Antibody Fv design against an ArsR/SmtB family transcription factor

Target, a bacterial ArsR/SmtB family transcription factor: MLNDNAEARDDAADPLDAIELQEMLLVLGDPVRFKIVKGLARLGEANCTRLDLPVSKSTATHHFQVLRNAGVISTRNEGTARLSTLREREMERRFPGFLKAVLQQQD

Starting Fv, numbered sequentially along each chain: VH: EVQLVESGGGLVQPGGSLRLSCAASGFDFDWYAMSWVRQAPGKGLEWVSLINLYDVTYYADSVKGRFIISRDNSKNTLYLQMNSLRAEDTAVYYCARNEKPRGFSVWGQGTTVTVSS VL: DIQLTQSPSFLSASVGDRVTITCRASQGIGSWLAWYQQKPGKAPKLLIYGASNLQSGVPSRFSGSGSGTEFKLTISSLQPEDFATYYCQQVYQIPPITFGQGTRLEIK

Folding the sequences together gives this model.
């Protein structure tokens, strides 16, 4: 998936610097977005198809965009694929210990 | 300059235990997922286990319940605790760094585990 | 689990030959495939990742192609140092990560 937030790129502002913890909790509280984040942590990087999400591709694209806008993931093109990864270093910088606490929990 | 060095291999009887270590240097160890991969004599490569940077672990079915992968980031060291060892666990054990994009671009030299009566 | 089957299992060729090794996956894996070279007594070396991307430091005579279920590693002009066993690896499904059974390449 492409990064559609050209104005944020132009400002060079990191979305993570603007988002507060309670809003981040709402972002990750959605079951689909949580599954995306857990899948990316397991796989390293992925497109929508590889994560085998229980929603349509258009719905999955929306959830990727929400995660991207919050600064949780970044996306790059490789050939025809749009590949997303977790922004692990940036998340740890902004919210120390947060991703580890969330991702270590068993279902 | 990026290096992985395995140790702890040896001869052990069936039912025994052994702990492998992999010392990492030349990179930010904390920020990489790490794997163990093994190769039985004359055979192909078999993935054994992975631990990610959040300490979430995954195992091949053949070792699940017997092997425990762990890491100590303060020592830049990956471990594999191998319990209830069987003859089919005989192999060279490699540690490897998981990459983005995927593959194992950095491997250790391997340490040999022999499980024999 | 995703099975990877390499063909041929054994290949003998002359210096200068074009060599192709095929890896077939039991289900679609997109482009999530890597190729490794392993020489006797040594650890594997990553050649290709993402089906077609050449790893840094790997000679340009190596190339990868394919997507979905069928993938190929090609050596365009075989050199004496290319004697080795070659493995494909899928990372589409984790767990488990799986490897092909290997293709042993010998130089005539």

All structures and effects described here came from computational prediction, and none was confirmed by experiment.

1. VH L53A/K100F had a strongly negative predicted effect. In the parent sequence, VH L53 packed against target E88 and VH K100 formed a salt bridge with it. The mutant could not be placed reliably, possibly because it removed both the packing bulk and the positive charge beside that glutamate.

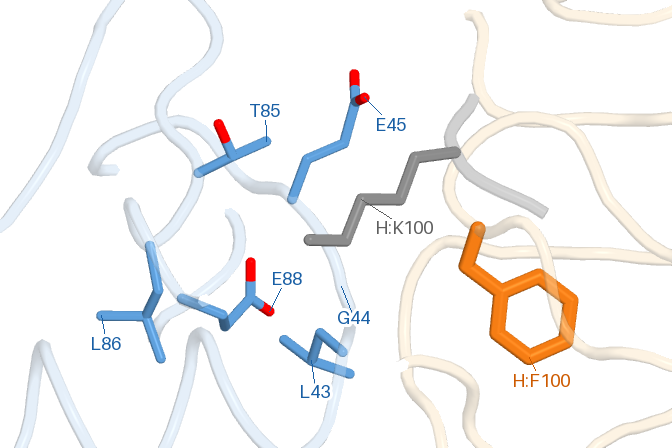
VH K100F overlaid on the parent pose near target E45, T85 and E88, with the old side chain gray, the new one orange and target residues blue. Each close-up shows one of several predicted models, with close polar atoms joined by dashes; the discussion ignores those that don't recur across predictions.

2. VH Y58N/VL P95A was computed to be highly unfavorable. VH Y58 had rested against target R42, which VL P95 only grazed, and no dependable pose remained. Losing an aromatic face beside the arginine may have mattered, as may loosening the VL loop.

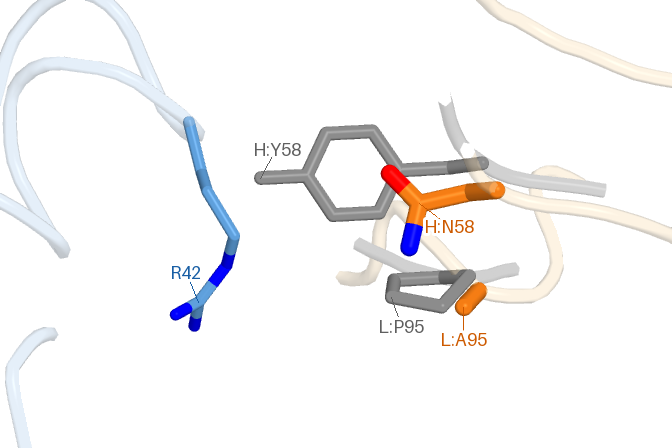
VH Y58N/VL P95A beside target R42.

3. For VH L53I/VL L33F, the predicted effect was positive. VH I53 packed on target E88 as leucine had, and VL position 33 made no consistent target contact before or after. These contacts did not explain the gain. The mutant became the parent sequence.

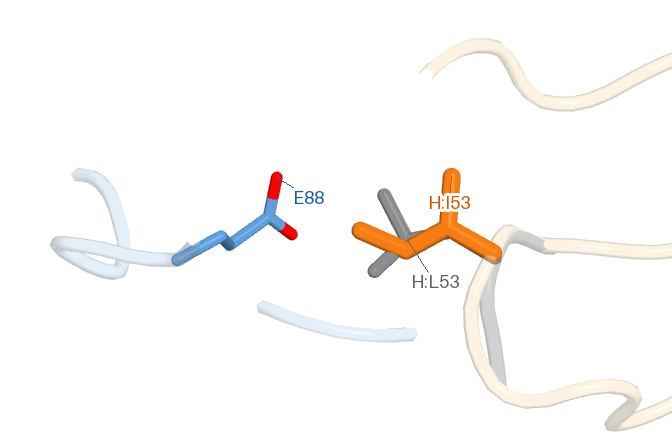
VH L53I beside target E88.

4. VH Y54N/VL W32D had a large negative predicted effect. VH Y54 had lain among target A41, E88, L99, K100 and L103, hydrogen bonding to E88 and, through backbone, to Q104. VL W32 had covered target E45, R50 and L83. Small polar side chains probably could not cover these surfaces, and the model found no reliable pose.

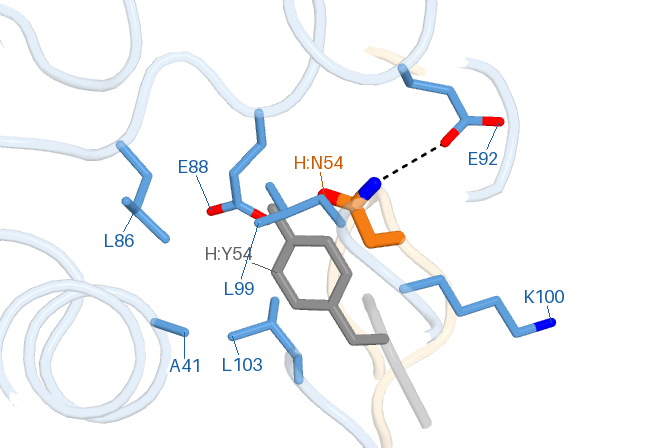
VH Y54N among target A41, E88, L99, K100 and L103.

5. The computed result of VH Y58H/VL I94W was very unfavorable. The parent sequence met target R42 with the VH Y58 ring and a backbone hydrogen bond from VL I94. The mutant's placement was uncertain, so neither the smaller histidine ring nor crowding by tryptophan could be singled out.

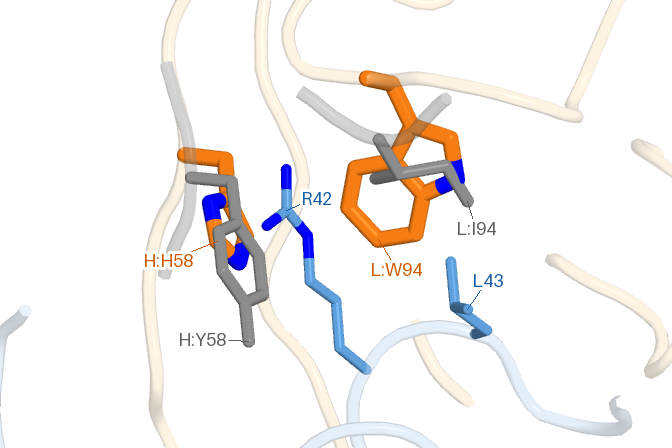
VH Y58H/VL I94W near target R42 and L43.

6. VH I53R/VL V91W was computed to be favorable and was carried forward. VL W91 kept the backbone hydrogen bond to target R50 and added packing against it, a common pairing of tryptophan and arginine. VH R53 only brushed target E88 and K100, and the salt bridge from VH D28 to target R89 disappeared. Neither replacement could be credited alone.

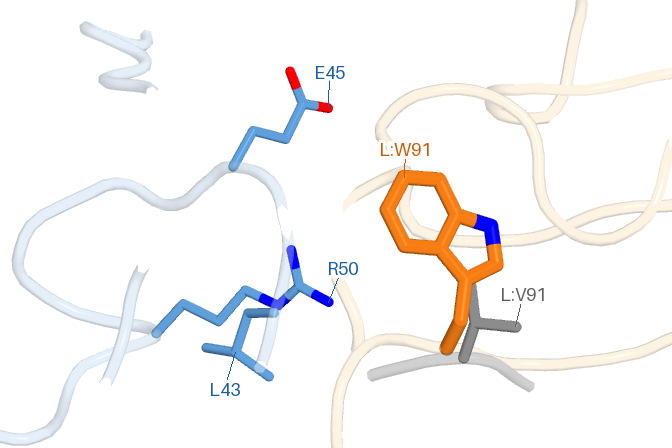
VL V91W near target L43, E45 and R50.

7. VH D55E/VL W91Y had an essentially neutral predicted effect, and the parent sequence was kept. VH D55 had only skimmed target Q104, whereas the longer glutamate formed a salt bridge with target K100. VL Y91 retained the backbone bond to target R50 but not the packing, while VL W32 gained contact with target A46. Gains and losses may have cancelled.

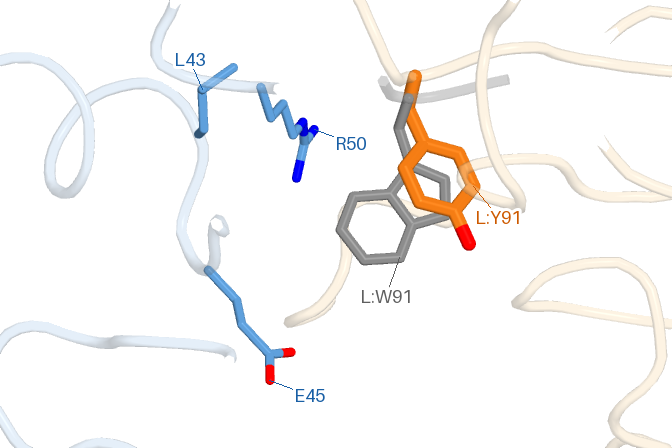
VL W91Y near target L43, E45 and R50.

8. VH G103N/VL W91V had a strongly positive predicted effect and became the parent sequence. The restored valine kept only the backbone bond to target R50, and VH N103, like the glycine, had no persistent target contact. Elsewhere, VH N52 gained a hydrogen bond to the target A41 backbone, VH K100 packed on target E45, and VH P101 made a backbone bond to target R50. Asparagine may have reshaped CDR-H3, or the smaller valine may have let it settle closer.

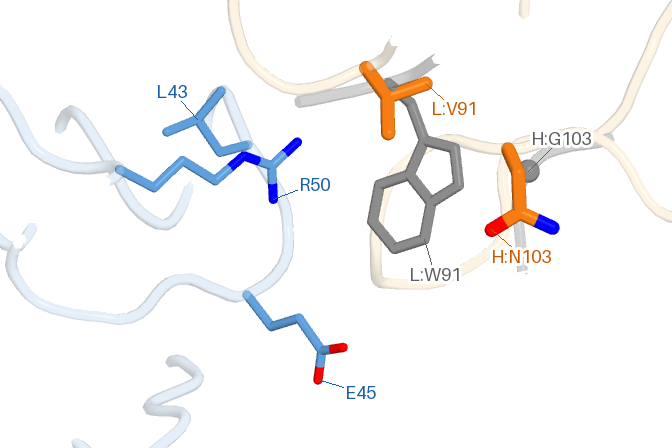
VH G103N/VL W91V with target L43, E45 and R50.

9. VL W32F/Y92E was computed to be unfavorable. The smaller VL F32 ring still covered target R50 and L83 but no longer E45 or A46. VL E92 added a salt bridge to R50 but lost the tyrosine's hydrogen bond to the target T49 backbone. VH K100 also stopped packing on E45, and VH P101 lost its bond to R50. Charge pairing apparently did not repay the lost fit.

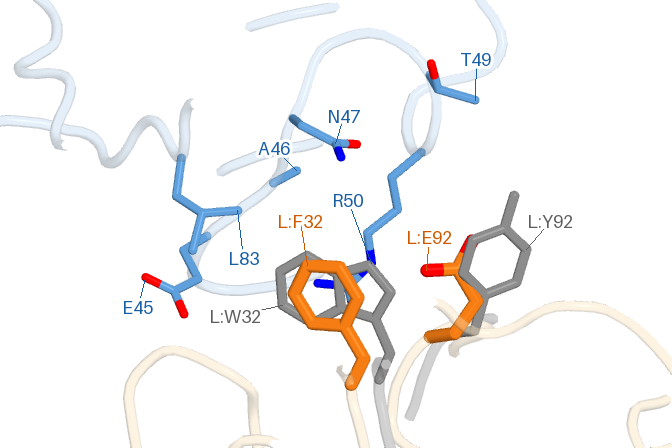
VL W32F/Y92E near target E45, A46, T49, R50 and L83.

10. The predicted effect of VH N52Y/VL Y92H was negative. VH Y52 traded the bond to the target A41 backbone for packing on target A41, E88 and L103 and a hydrogen bond to E88. It seemed to displace VH Y54, which lost A41 and E88 and bonded to target E92 instead. VL H92 still packed on target R50 but lost the hydrogen bonds to T49 and R50.

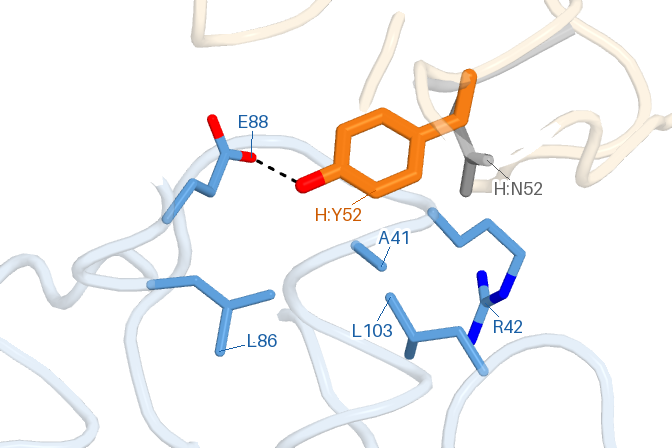
VH N52Y near target A41, E88 and L103.

11. VL W32D/Y92N came out as unfavorable in the computation. VL D32 formed a salt bridge with target R50 but gave up target E45, A46 and L83, and VL N92 made only glancing contact with target L43 and R50. VL N53 gained a bond to target E78, yet CDR-H3 lost the same contacts as in mutant 9. Again, an acid seemed a poor exchange for aromatic coverage.

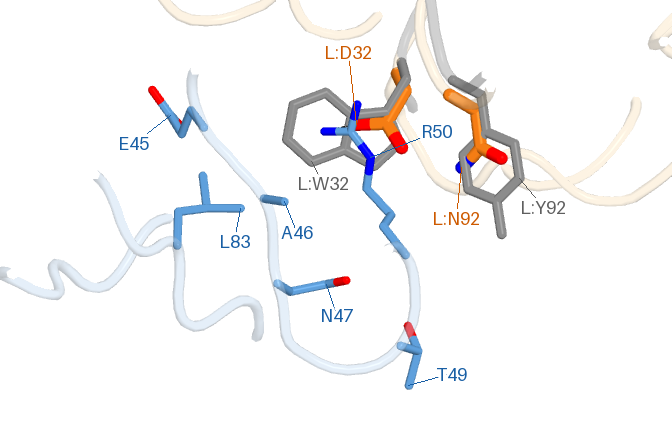
VL W32D/Y92N near target E45, T49, R50 and L83.

12. VH R102V/VL Y92Q had a negative predicted effect. VH R102 had hydrogen bonded to the backbone of target A41 and R42, where a helix ends and carbonyls are typically free. Valine, with no side-chain donor, kept only the packing on target L43. VL Q92 retained only packing on target R50, and the contacts gained in mutant 8 were lost.

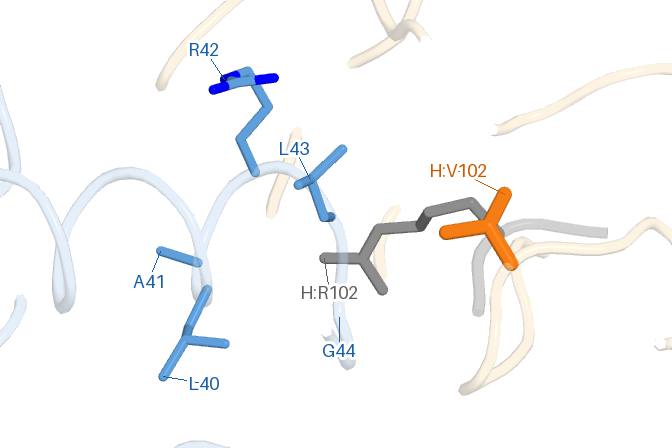
VH R102V near target A41, R42 and L43.

13. VH V56Y/R102S was computed to be strongly unfavorable. VH V56 had made little contact, whereas tyrosine packed on target K38 and bonded to the target L103 backbone. The short VH S102 bonded to the target L43 backbone instead of A41 and R42. The new contacts may have come with a poorer overall fit: VH R53 approached the like-charged target K100, VH D55 lost its salt bridge to that lysine, and VH K100 and P101 stopped packing on target E45.

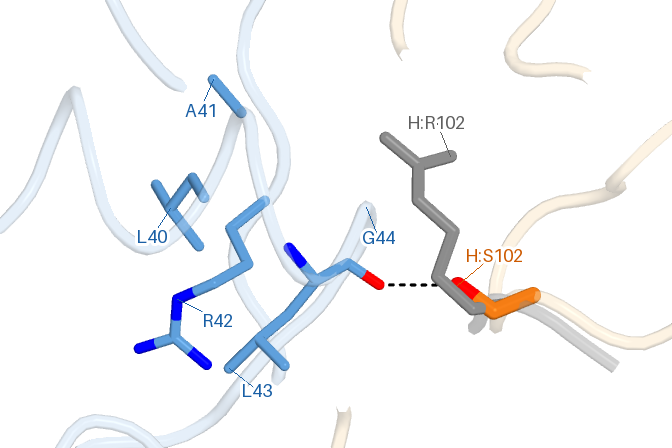
VH R102S near target A41, R42 and L43.

14. For VH Y54R/D55Y, the predicted effect was large and negative. The replacements removed the ring lying against target L99 and L103 and the acid paired with target K100, and no trustworthy pose emerged. Arginine was plausibly ill suited to a partly hydrophobic site bordered by lysine.

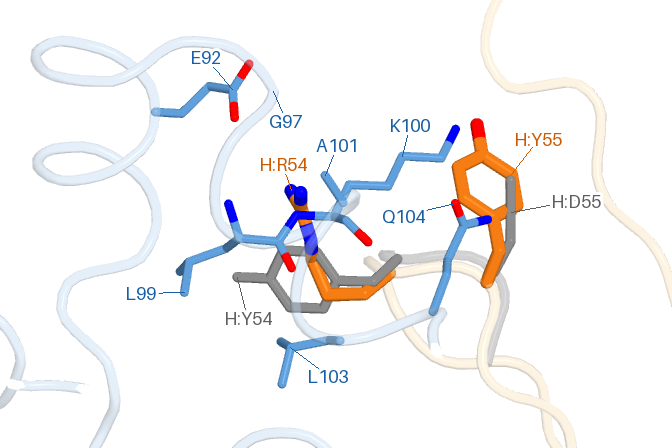
VH Y54R/D55Y overlaid on the parent pose near target L99, K100, L103 and Q104.

15. VH P101N/R102T was computed to be unfavorable. VH N101 still packed on target E45 but lost the backbone bond to target R50. VH T102 bonded to R50 and the target L43 backbone instead of A41 and R42, and VH K100 lost its salt bridge with target E88. The loop may have needed proline's rigidity, arginine's reach or both.

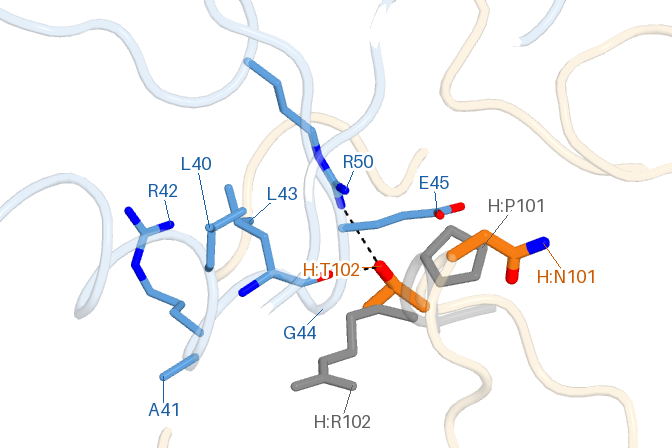
VH P101N/R102T near target A41, R42, L43, E45 and R50.

16. VH W31D/P101Y had a sharply negative predicted effect, and its pose could not be established. VH W31 had spanned target E88, R89 and E92, while VH P101 had sat against target E45 and R50. Aspartate would bring negative charge near the glutamates, and tyrosine might not fit the proline's space.

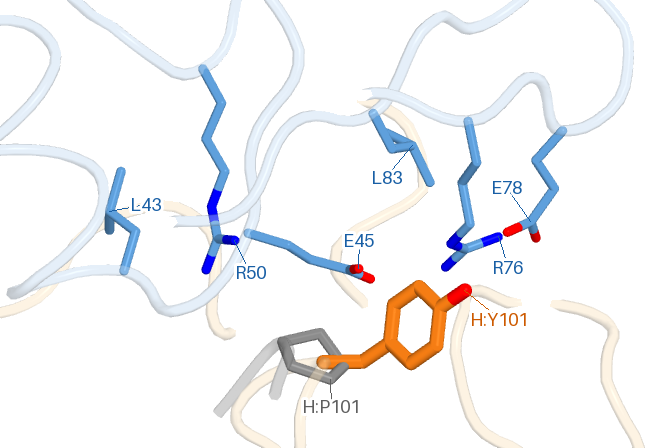
VH P101Y overlaid on the parent pose near target E45, R50 and L83.

17. The computed outcome of VL W32E/I94Q was highly unfavorable. VL E32 formed a salt bridge with target R50, but lost target A46 and L83 and lay close to the acidic target E45, probably with some repulsion. VL Q94 kept the backbone bond to target R42 and exchanged packing on target L43 for a bond to its backbone. The contacts gained in mutant 8 disappeared.

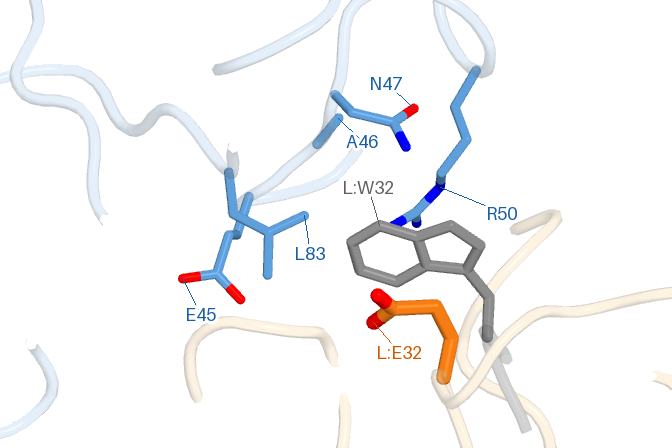
VL W32E near target E45, A46, R50 and L83.

18. VH D28E/Y54I had a negative predicted effect. VH E28 did not keep the salt bridge to target R89, which VH D30 took over. VH I54 packed only on target E88 and L99 and lost the tyrosine's hydrogen bonds. Although VH R53 gained a salt bridge with E88, VH W31 lost target E88 and E92, and VH D55 lost target K100. Hydrophobicity alone seemed insufficient at VH position 54.

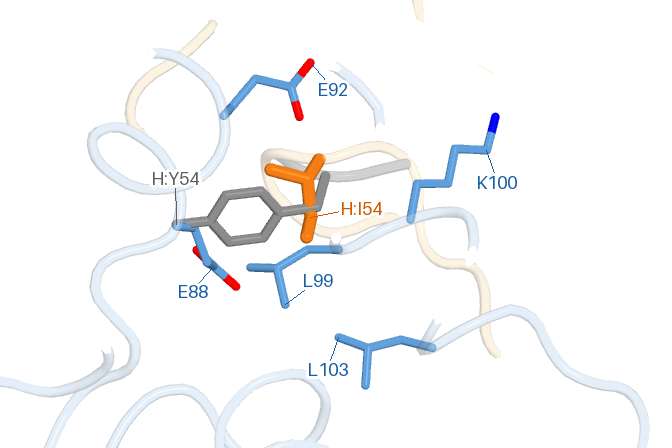
VH Y54I near target E88, L99, K100 and L103, with the parent overlaid on the mutant's pose.

Mutant 8 was the best design overall, with a confidently modelled interface and a large predicted gain over the start. It carried VH L53R/G103N and VL L33F. None of these made a firm target contact, so any benefit was probably indirect.

Final sequence: VH: EVQLVESGGGLVQPGGSLRLSCAASGFDFDWYAMSWVRQAPGKGLEWVSLINRYDVTYYADSVKGRFIISRDNSKNTLYLQMNSLRAEDTAVYYCARNEKPRNFSVWGQGTTVTVSS VL: DIQLTQSPSFLSASVGDRVTITCRASQGIGSWFAWYQQKPGKAPKLLIYGASNLQSGVPSRFSGSGSGTEFKLTISSLQPEDFATYYCQQVYQIPPITFGQGTRLEIK

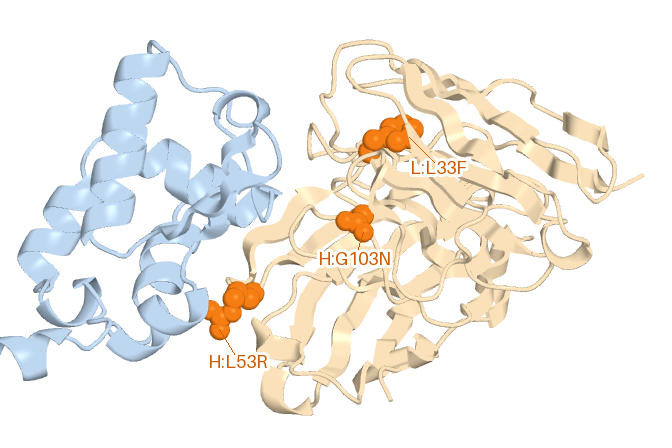
The final complex, with the target pale blue, the Fv pale orange and side chains that differ from the start as orange spheres.

The predictions favored aromatic coverage of this target, although paired replacements left each position's share uncertain. VH Y54 supplied a ring among target A41, L99, K100 and L103 and a hydrogen bond to E88. VH W31 covered target E88, R89 and E92, and VH Y58 lay against target R42. VL W32 and Y92 supplied broad rings around target R50.

Around these, the favored design paired VH D28, D55 and K100 with the opposite charges of target R89, K100 and E88, respectively. It offered the target A41–R42 backbone a small donor at VH N52 and a long one at VH R102. It also kept proline at VH 101 against target E45, a compact valine at VL 91 and a hydrophobic isoleucine at VL 94 against target L43.

The predictions disfavored mutants that shrank the contacting aromatics, shortened VH R102 or put a large ring at VH 52 beside Y54. They also argued against replacing VL W32 or Y92 with an acid, even when it formed a salt bridge with target R50.